Student: The target is a response regulatory domain-containing protein from Candidatus Portnoybacteria.

Target sequence: MIKILFVEDEPNHIEIYRTKLMQEGFDFVAAKTGEEAIPMIKVEKPDLILLDILLPGEKNGIDVLIKLKEDSTTKNIPIIVFTNFDEKEFREQASDLGANDFVLKSNVTPGQMVKKIREALGQKAEK

Starting minibinder: GRRERLRRRIEIYFLDKRIERLAIKYLRENKGIDFDNEEEYEFMQRVLRRIRRSLRIEENFEKWAPMSDEELAKVVKRKVDEYYEEYLRRQ

Here is the predicted structure of the unmutated complex.
């Protein structure tokens, strides 16, 4: 079963996406801080990561992205930045660091987000 | 400069997040909206957009940001009720 990790601190968004992704046949785990996300990725070994930029604690989403792309065991996991914080500098940073997509939560329904997740997973499968 | 603009953008984002959380809580607890389906999710998004336009969060940041969650919840509740009543009349 394909496993999605959602790095998101807002419980309502976690619940909305947990319900939808499980209905679509995905396994689902969530991390509420950047500090939680990194060790959780090592343990859970998700097939794709949805990553918010503004997270509580010391590590924001860009910090997480840097760490994941530096580590050979995690750098090939597809990452979609999934946020409502649309600042050009962060969008450019995410792209430069190798995020597969940058998606505004307000621009998609959960069903549309599933399509984007499947697209990103399909790109990884095309070696 | 650039640092000050980014700081304000982040502050606006967190104020918007406070407003969103209060609106979602009210919709769930008092209107029975349970975001299990696309229609209710889209309705929630429309409500949030209307609240954002009505409050003009960026332009009126200094008005809303100092409010406690209790004070801000009263404003949000009123806006949700106004829009929800309009929605029901169209049914």
């Amino acid at each position: 079963m394909i496993k999605i990790l959602f790095v998101e601190d807002e419980p309502n968004h976690i619940e909305i996406y947990r319900t939808k992704l499980m209905q679509e046949g995905f396994d689902f785990v969530a991390a509420k801080t950047g500090e939680e996300a990194i060790p959780m990725i090592k343990v859970e070994k998700p097939d794709l990561i949805l990553l918010d930029i503004l997270l509580p604690g010391e590590k924001n989403g860009i910090d997480v992205l840097i760490k994941l792309k530096e580590d050979s065991t995690t750098k090939n996991i597809p990452i979609i930045v999934f946020t409502n914080f649309d600042e050009k500098e962060f969008r450019e940073q995410a792209s430069d660091l190798g995020a597969n997509d940058f998606v505004l939560k307000s621009n998609v329904t959960p069903g549309q987000m599933v399509k984007k997740i499947r697209e990103a997973l399909g790109q990884k499968a095309e070696k | 400069g650039r640092r000050e603009r980014l700081r304000r953008r982040i502050e606006i984002y967190f104020l918007d997040k406070r407003i969103e959380r209060l609106a979602i809580k009210y919709l769930r607890e008092n209107k029975g909206i349970d975001f299990d389906n696309e229609e209710e999710y889209e309705f929630m998004q429309r409500v949030l957009r209307r609240i954002r336009r009505s409050l003009r969060i960026e332009e009126n940041f200094e008005k809303w940001a100092p409010m406690s969650d209790e004070e801000l919840a009263k404003v949000v509740k009123r806006k949700v009720d106004e829009y929800y009543e309009e929605y029901l009349r169209r049914q």

Tutor: None of these binders has been made or tested, so every structure and binding effect is a prediction.

Student: What happens with E20T+R21Q?

Tutor: The candidate is predicted to bind worse than the starting design, which remains the parent. In the binder's first helix, E20 gives up a glancing contact with target H13 and N84. Neutral Q21 still touches target E10 but cannot keep arginine's salt bridge. Either edit could be responsible.

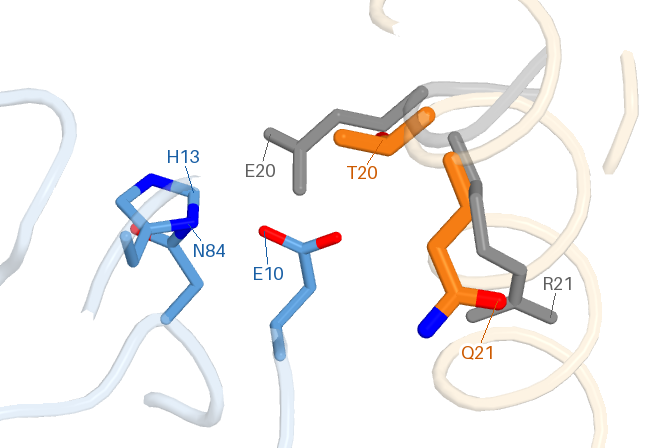
E20T+R21Q beside target E10, H13 and N84, with old side chains gray, new ones orange and target residues blue. Each close-up shows one of several predicted models, with close polar atoms joined by dashes; the text counts only contacts that most of the models share.

Student: And Y13F+F14L+R28K, in the same helix?

Tutor: Computed binding goes down. Binder F13 keeps tyrosine's contacts with target L54, N84 and F85, but the smaller L14 only grazes L54. Position 28 trades a hydrogen bond to target N12 for a salt bridge with E15. Thinner hydrophobic packing is one plausible cause.

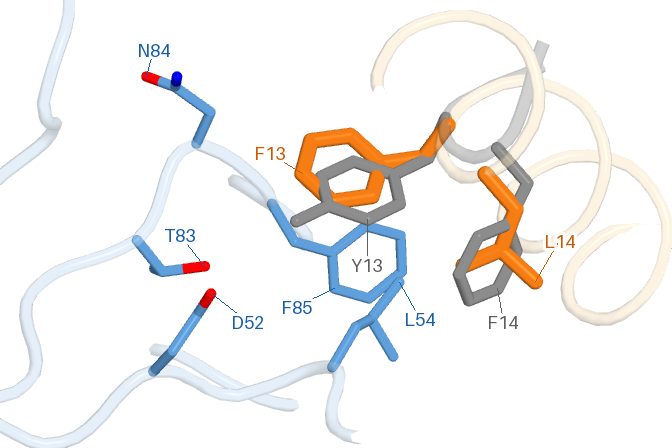
Y13F+F14L near target L54, N84 and F85.

Student: What about E38S, in the second helix?

Tutor: It is predicted to bind worse. Binder E38 rests against target T109 and hydrogen-bonds to both T109 and the backbone of G111. Serine holds none of this, probably because it is short and uncharged.

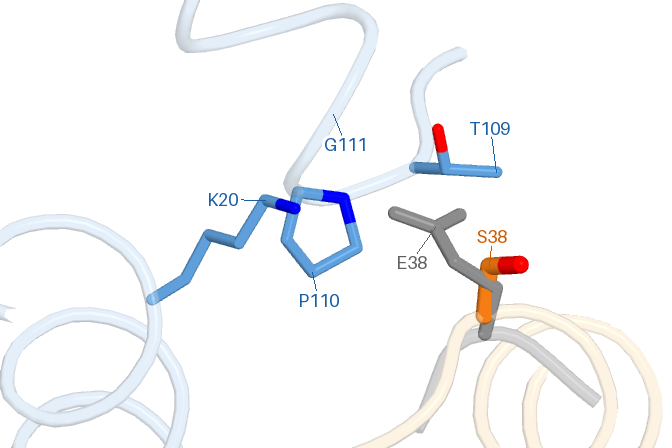
E38S near target T109, P110 and G111.

Student: How does L6H fare?

Tutor: Computed binding is essentially unchanged, so the parent stays. In the binder's first helix, leucine brushes target F85 and E87, while histidine brushes E89. Such light contact seems to leave little at stake.

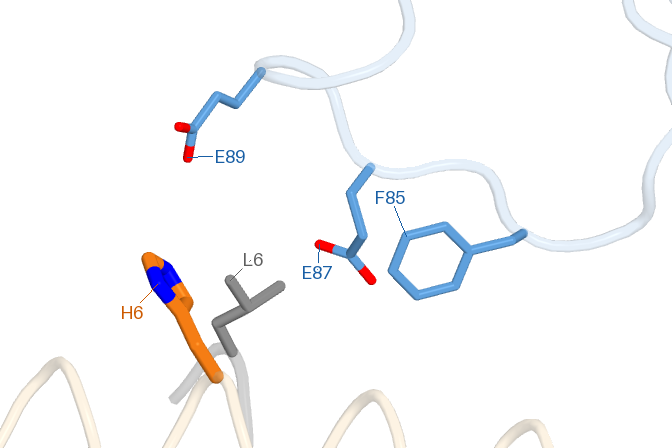
L6H near target F85, E87 and E89.

Student: And E38D?

Tutor: This candidate is predicted to bind better and becomes the parent. Aspartate keeps glutamate's contacts with target T109 and G111, and binder Y41 gains a hydrogen bond to the backbone of target K105. A carboxylate suits the start of a target helix, where backbone NH groups are exposed, and the shorter side chain may hold it there more firmly.

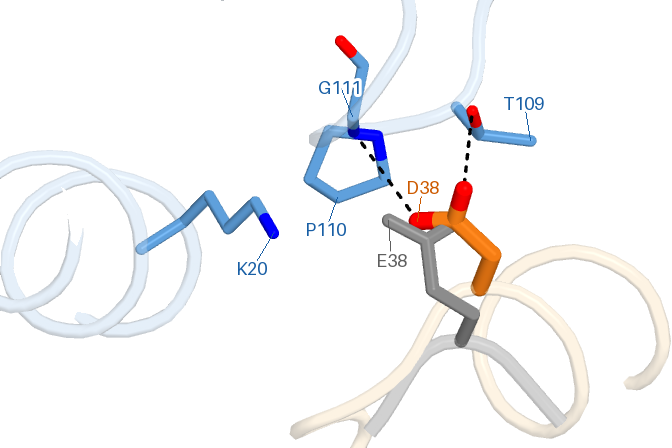
E38D near target T109, P110 and G111.

Student: What does L6Q+I10D do?

Tutor: Computed binding goes down. In this parent, binder L6 lies against target F85 and F90, and binder I10 against L54 and F85. Q6 loses contact and D10 only skims F85. Polar groups, especially a charged one, probably suit this hydrophobic patch poorly.

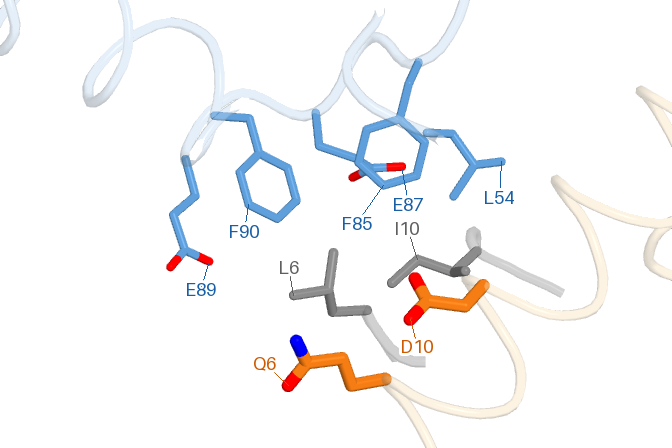
L6Q+I10D near target L54, F85 and F90.

Student: What about Y41A?

Tutor: It is predicted to bind far worse. From the binder's second helix, tyrosine spans target I16, T109 and P110 and hydrogen-bonds to the K105 backbone. Alanine reaches only P110, which suggests that the ring is a major anchor.

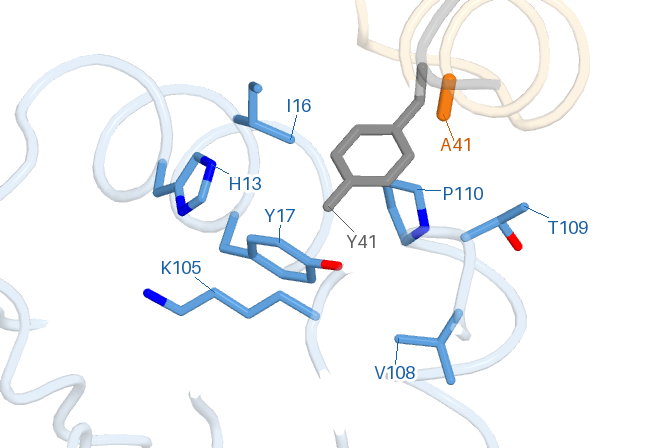
Y41A near target I16, K105, T109 and P110.

Student: And I10V+R28V?

Tutor: Computed binding falls. Binder V10 still meets target L54 and F85, but V28 cannot make arginine's hydrogen bond to target N12. Elsewhere, binder D38 loses its hold on target T109, and binder R21 its salt bridge with target E10. The cost cannot be assigned to one edit.

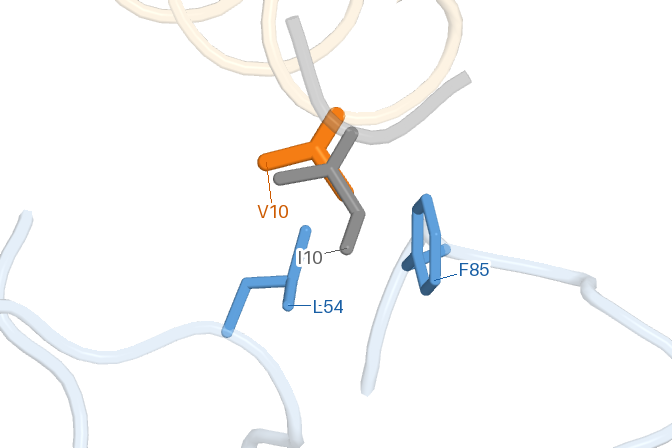
I10V near target L54 and F85.

Student: How about R8F+Y13H?

Tutor: The candidate is predicted to bind about as well as the parent, which stays. Binder position 8 has no lasting target contact either way. The new histidine keeps tyrosine's contacts with target L54, N84 and F85, so another flat ring appears acceptable.

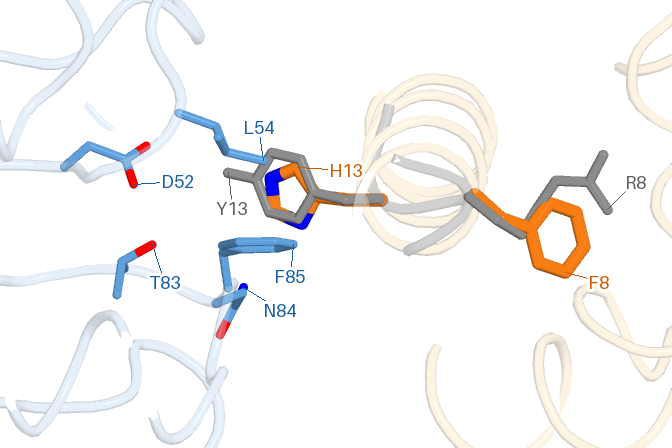
R8F+Y13H, with target L54, N84 and F85.

Student: What comes of R9K+D36A?

Tutor: Computed binding goes up, and both edits carry forward. Binder K9 preserves the salt bridge with target E87. In the binder's loop, D36 had no stable contact, whereas A36 settles against target T19 and K20. That new packing may explain the gain, though neither edit appears alone.

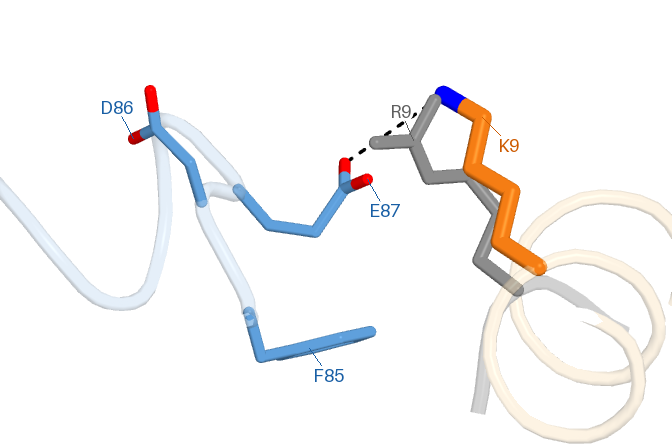
R9K near target F85, D86 and E87.

Student: And Y41L?

Tutor: It is predicted to bind much worse. Leucine touches target I16 and P110 but loses T109 and the hydrogen bond to K105. Binder A36 also comes away from target T19 and K20. Taken with alanine, this suggests the site needs tyrosine's size and shape, beyond mere hydrophobicity.

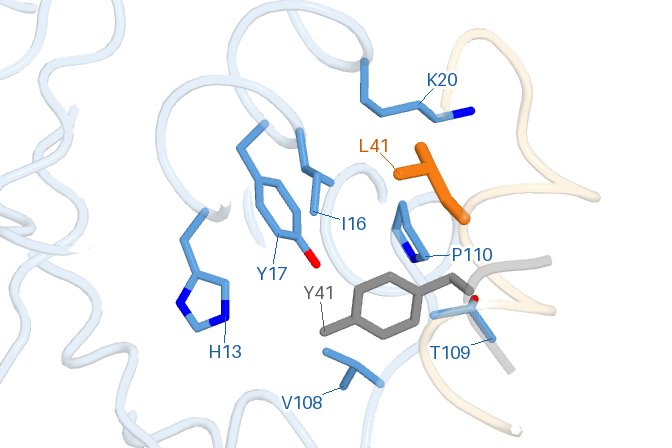
Y41L near target I16, T109 and P110.

Student: What about L6I+K9R?

Tutor: Computed binding holds about level, and the parent stays. Binder I6 swaps leucine's packing against target F85 and E87 for fainter contacts nearby. R9 bridges to E87 as lysine does, so either positive side chain seems to serve.

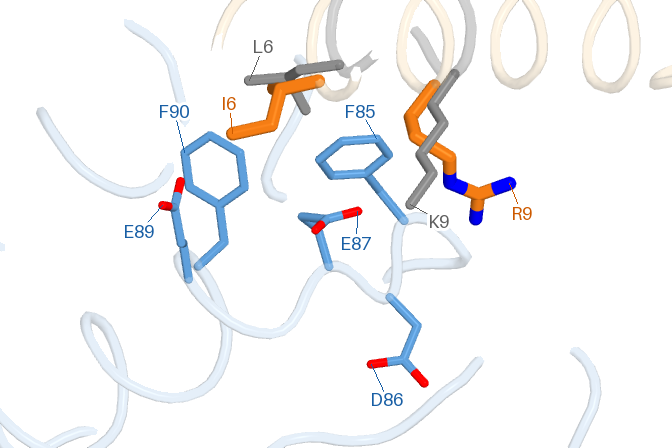
L6I+K9R near target F85, E87, E89 and F90.

Student: How does F35L+E42R do?

Tutor: It is predicted to bind better, making it the new parent. Binder L35, in the loop, still meets target I16, and R42, in the second helix, still meets target T109. Nearby, binder Q45 gains hydrogen bonds to the backbone of target S106 and V108, while binder Y41 loses its bond to K105. This rearrangement may help, but the edited residues' own contacts don't explain the gain.

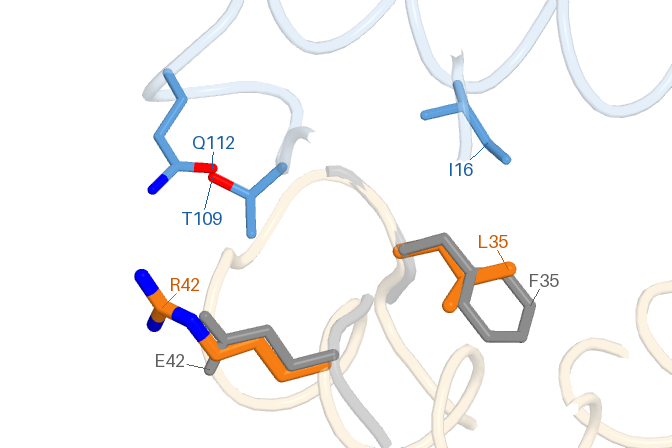
F35L+E42R near target I16, T109 and Q112.

Student: And Y13F+D38G?

Tutor: Computed binding drops sharply. Binder F13 retains the contacts with target L54, N84 and F85, but glycine loses everything D38 had with target T109 and G111, and may also loosen the binder's helix. The serine result points toward position 38, although a cost from Y13F cannot be excluded.

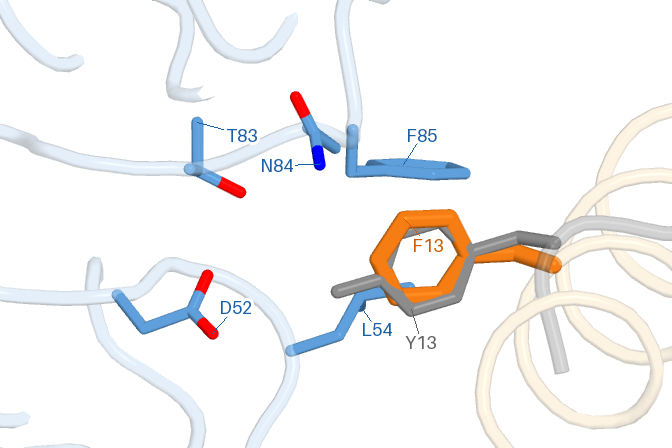
Y13F near target L54, N84 and F85.

Student: What happens with D16K+I24M+F43A?

Tutor: The candidate is predicted to bind better, and all three edits join the parent. Binder positions 16 and 43 make no sustained target contact before or after. In the first helix, the longer M24 keeps target N12 and also reaches H13, while binder K17 gains salt bridges with target E8 and D52. Both changes could contribute, but no single edit can be credited.

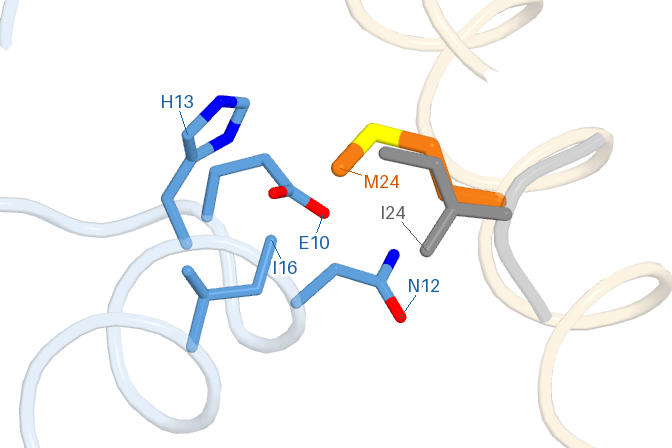
I24M near target N12, H13 and I16.

Student: How about L6I+K25N?

Tutor: Computed binding hardly moves, so the parent stays. Binder I6 touches target F90 more lightly than leucine. N25 turns a slight contact with target N12 into a hydrogen bond, but binder R21 loses its backbone hydrogen bond there, and binder K17 its bridge to target D52. Gains and losses may cancel.

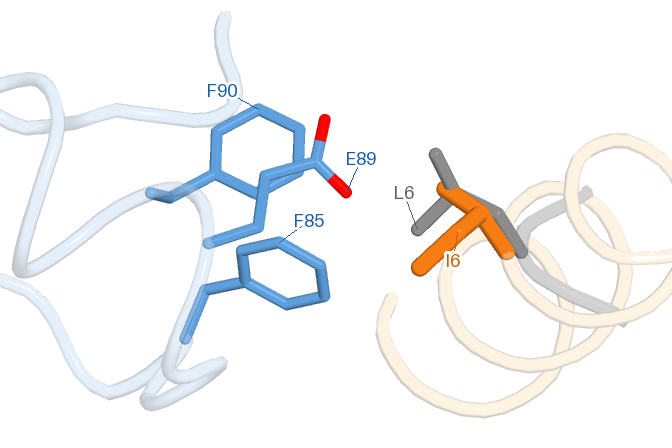
L6I near target F85, E89 and F90.

Student: And L6I+E20D+R28K?

Tutor: It is predicted to bind about the same, and the parent is kept. Binder I6 again loosens contact with target F90, D20 drops a faint contact with target N84, and K28 approaches target N12 without arginine's hydrogen bond. These contacts appear dispensable here.

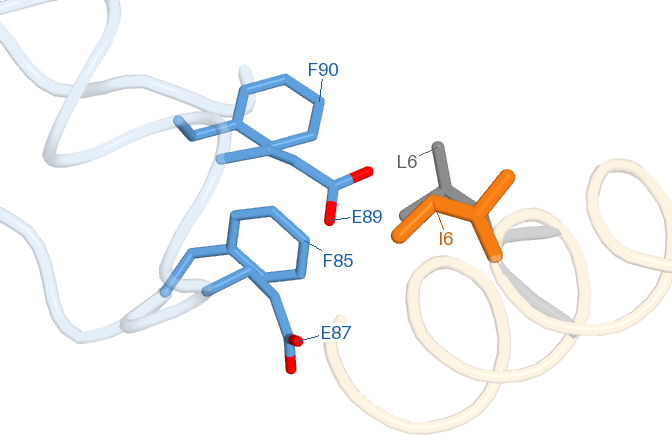
L6I near target F85, E87 and F90.

Student: Which design is best overall?

Tutor: The one carrying R9K+D16K+I24M+F35L+D36A+E38D+E42R+F43A. It is predicted to bind far better than the start, with a confidently modelled interface.

Final sequence: GRRERLRRKIEIYFLKKRIERLAMKYLRENKGIDLANDEEYRAMQRVLRRIRRSLRIEENFEKWAPMSDEELAKVVKRKVDEYYEEYLRRQ

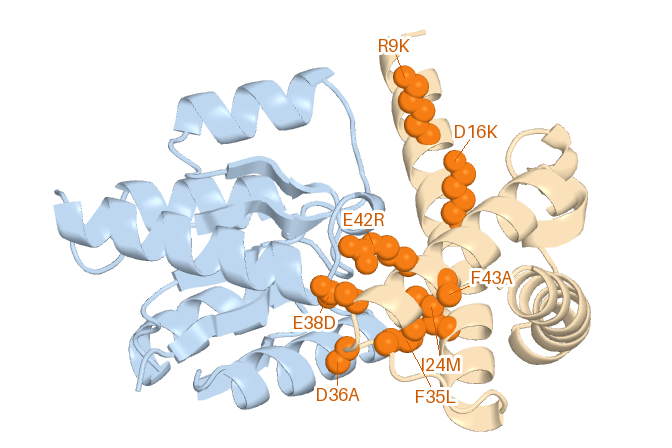
The whole final complex, with the target pale blue, the binder pale orange and side chains that differ from the start as orange spheres.

Student: What does this target want from a binder?

Tutor: Most clearly, the predictions favor tyrosine at binder position 41, covering target I16, T109 and P110, and a carboxylate at 38, preferably aspartate, bonding to target T109 and G111. Alanine or leucine at 41 and serine or glycine at 38 are best avoided.

The evidence elsewhere comes mostly from combined edits. It favors hydrophobic binder residues at 10 and 14 and a ring at 13 against the target's L54 and F85 patch, with no acid at 10. Positive side chains suit the target's acidic residues: lysine or arginine at binder 9 for E87, lysine at 17 for E8, D9 and D52, and arginine at 21 beside E10. Binder A36 against target T19 and M24 against target N12 and H13 accompany predicted gains, while binder position 6 tolerates leucine, isoleucine or histidine.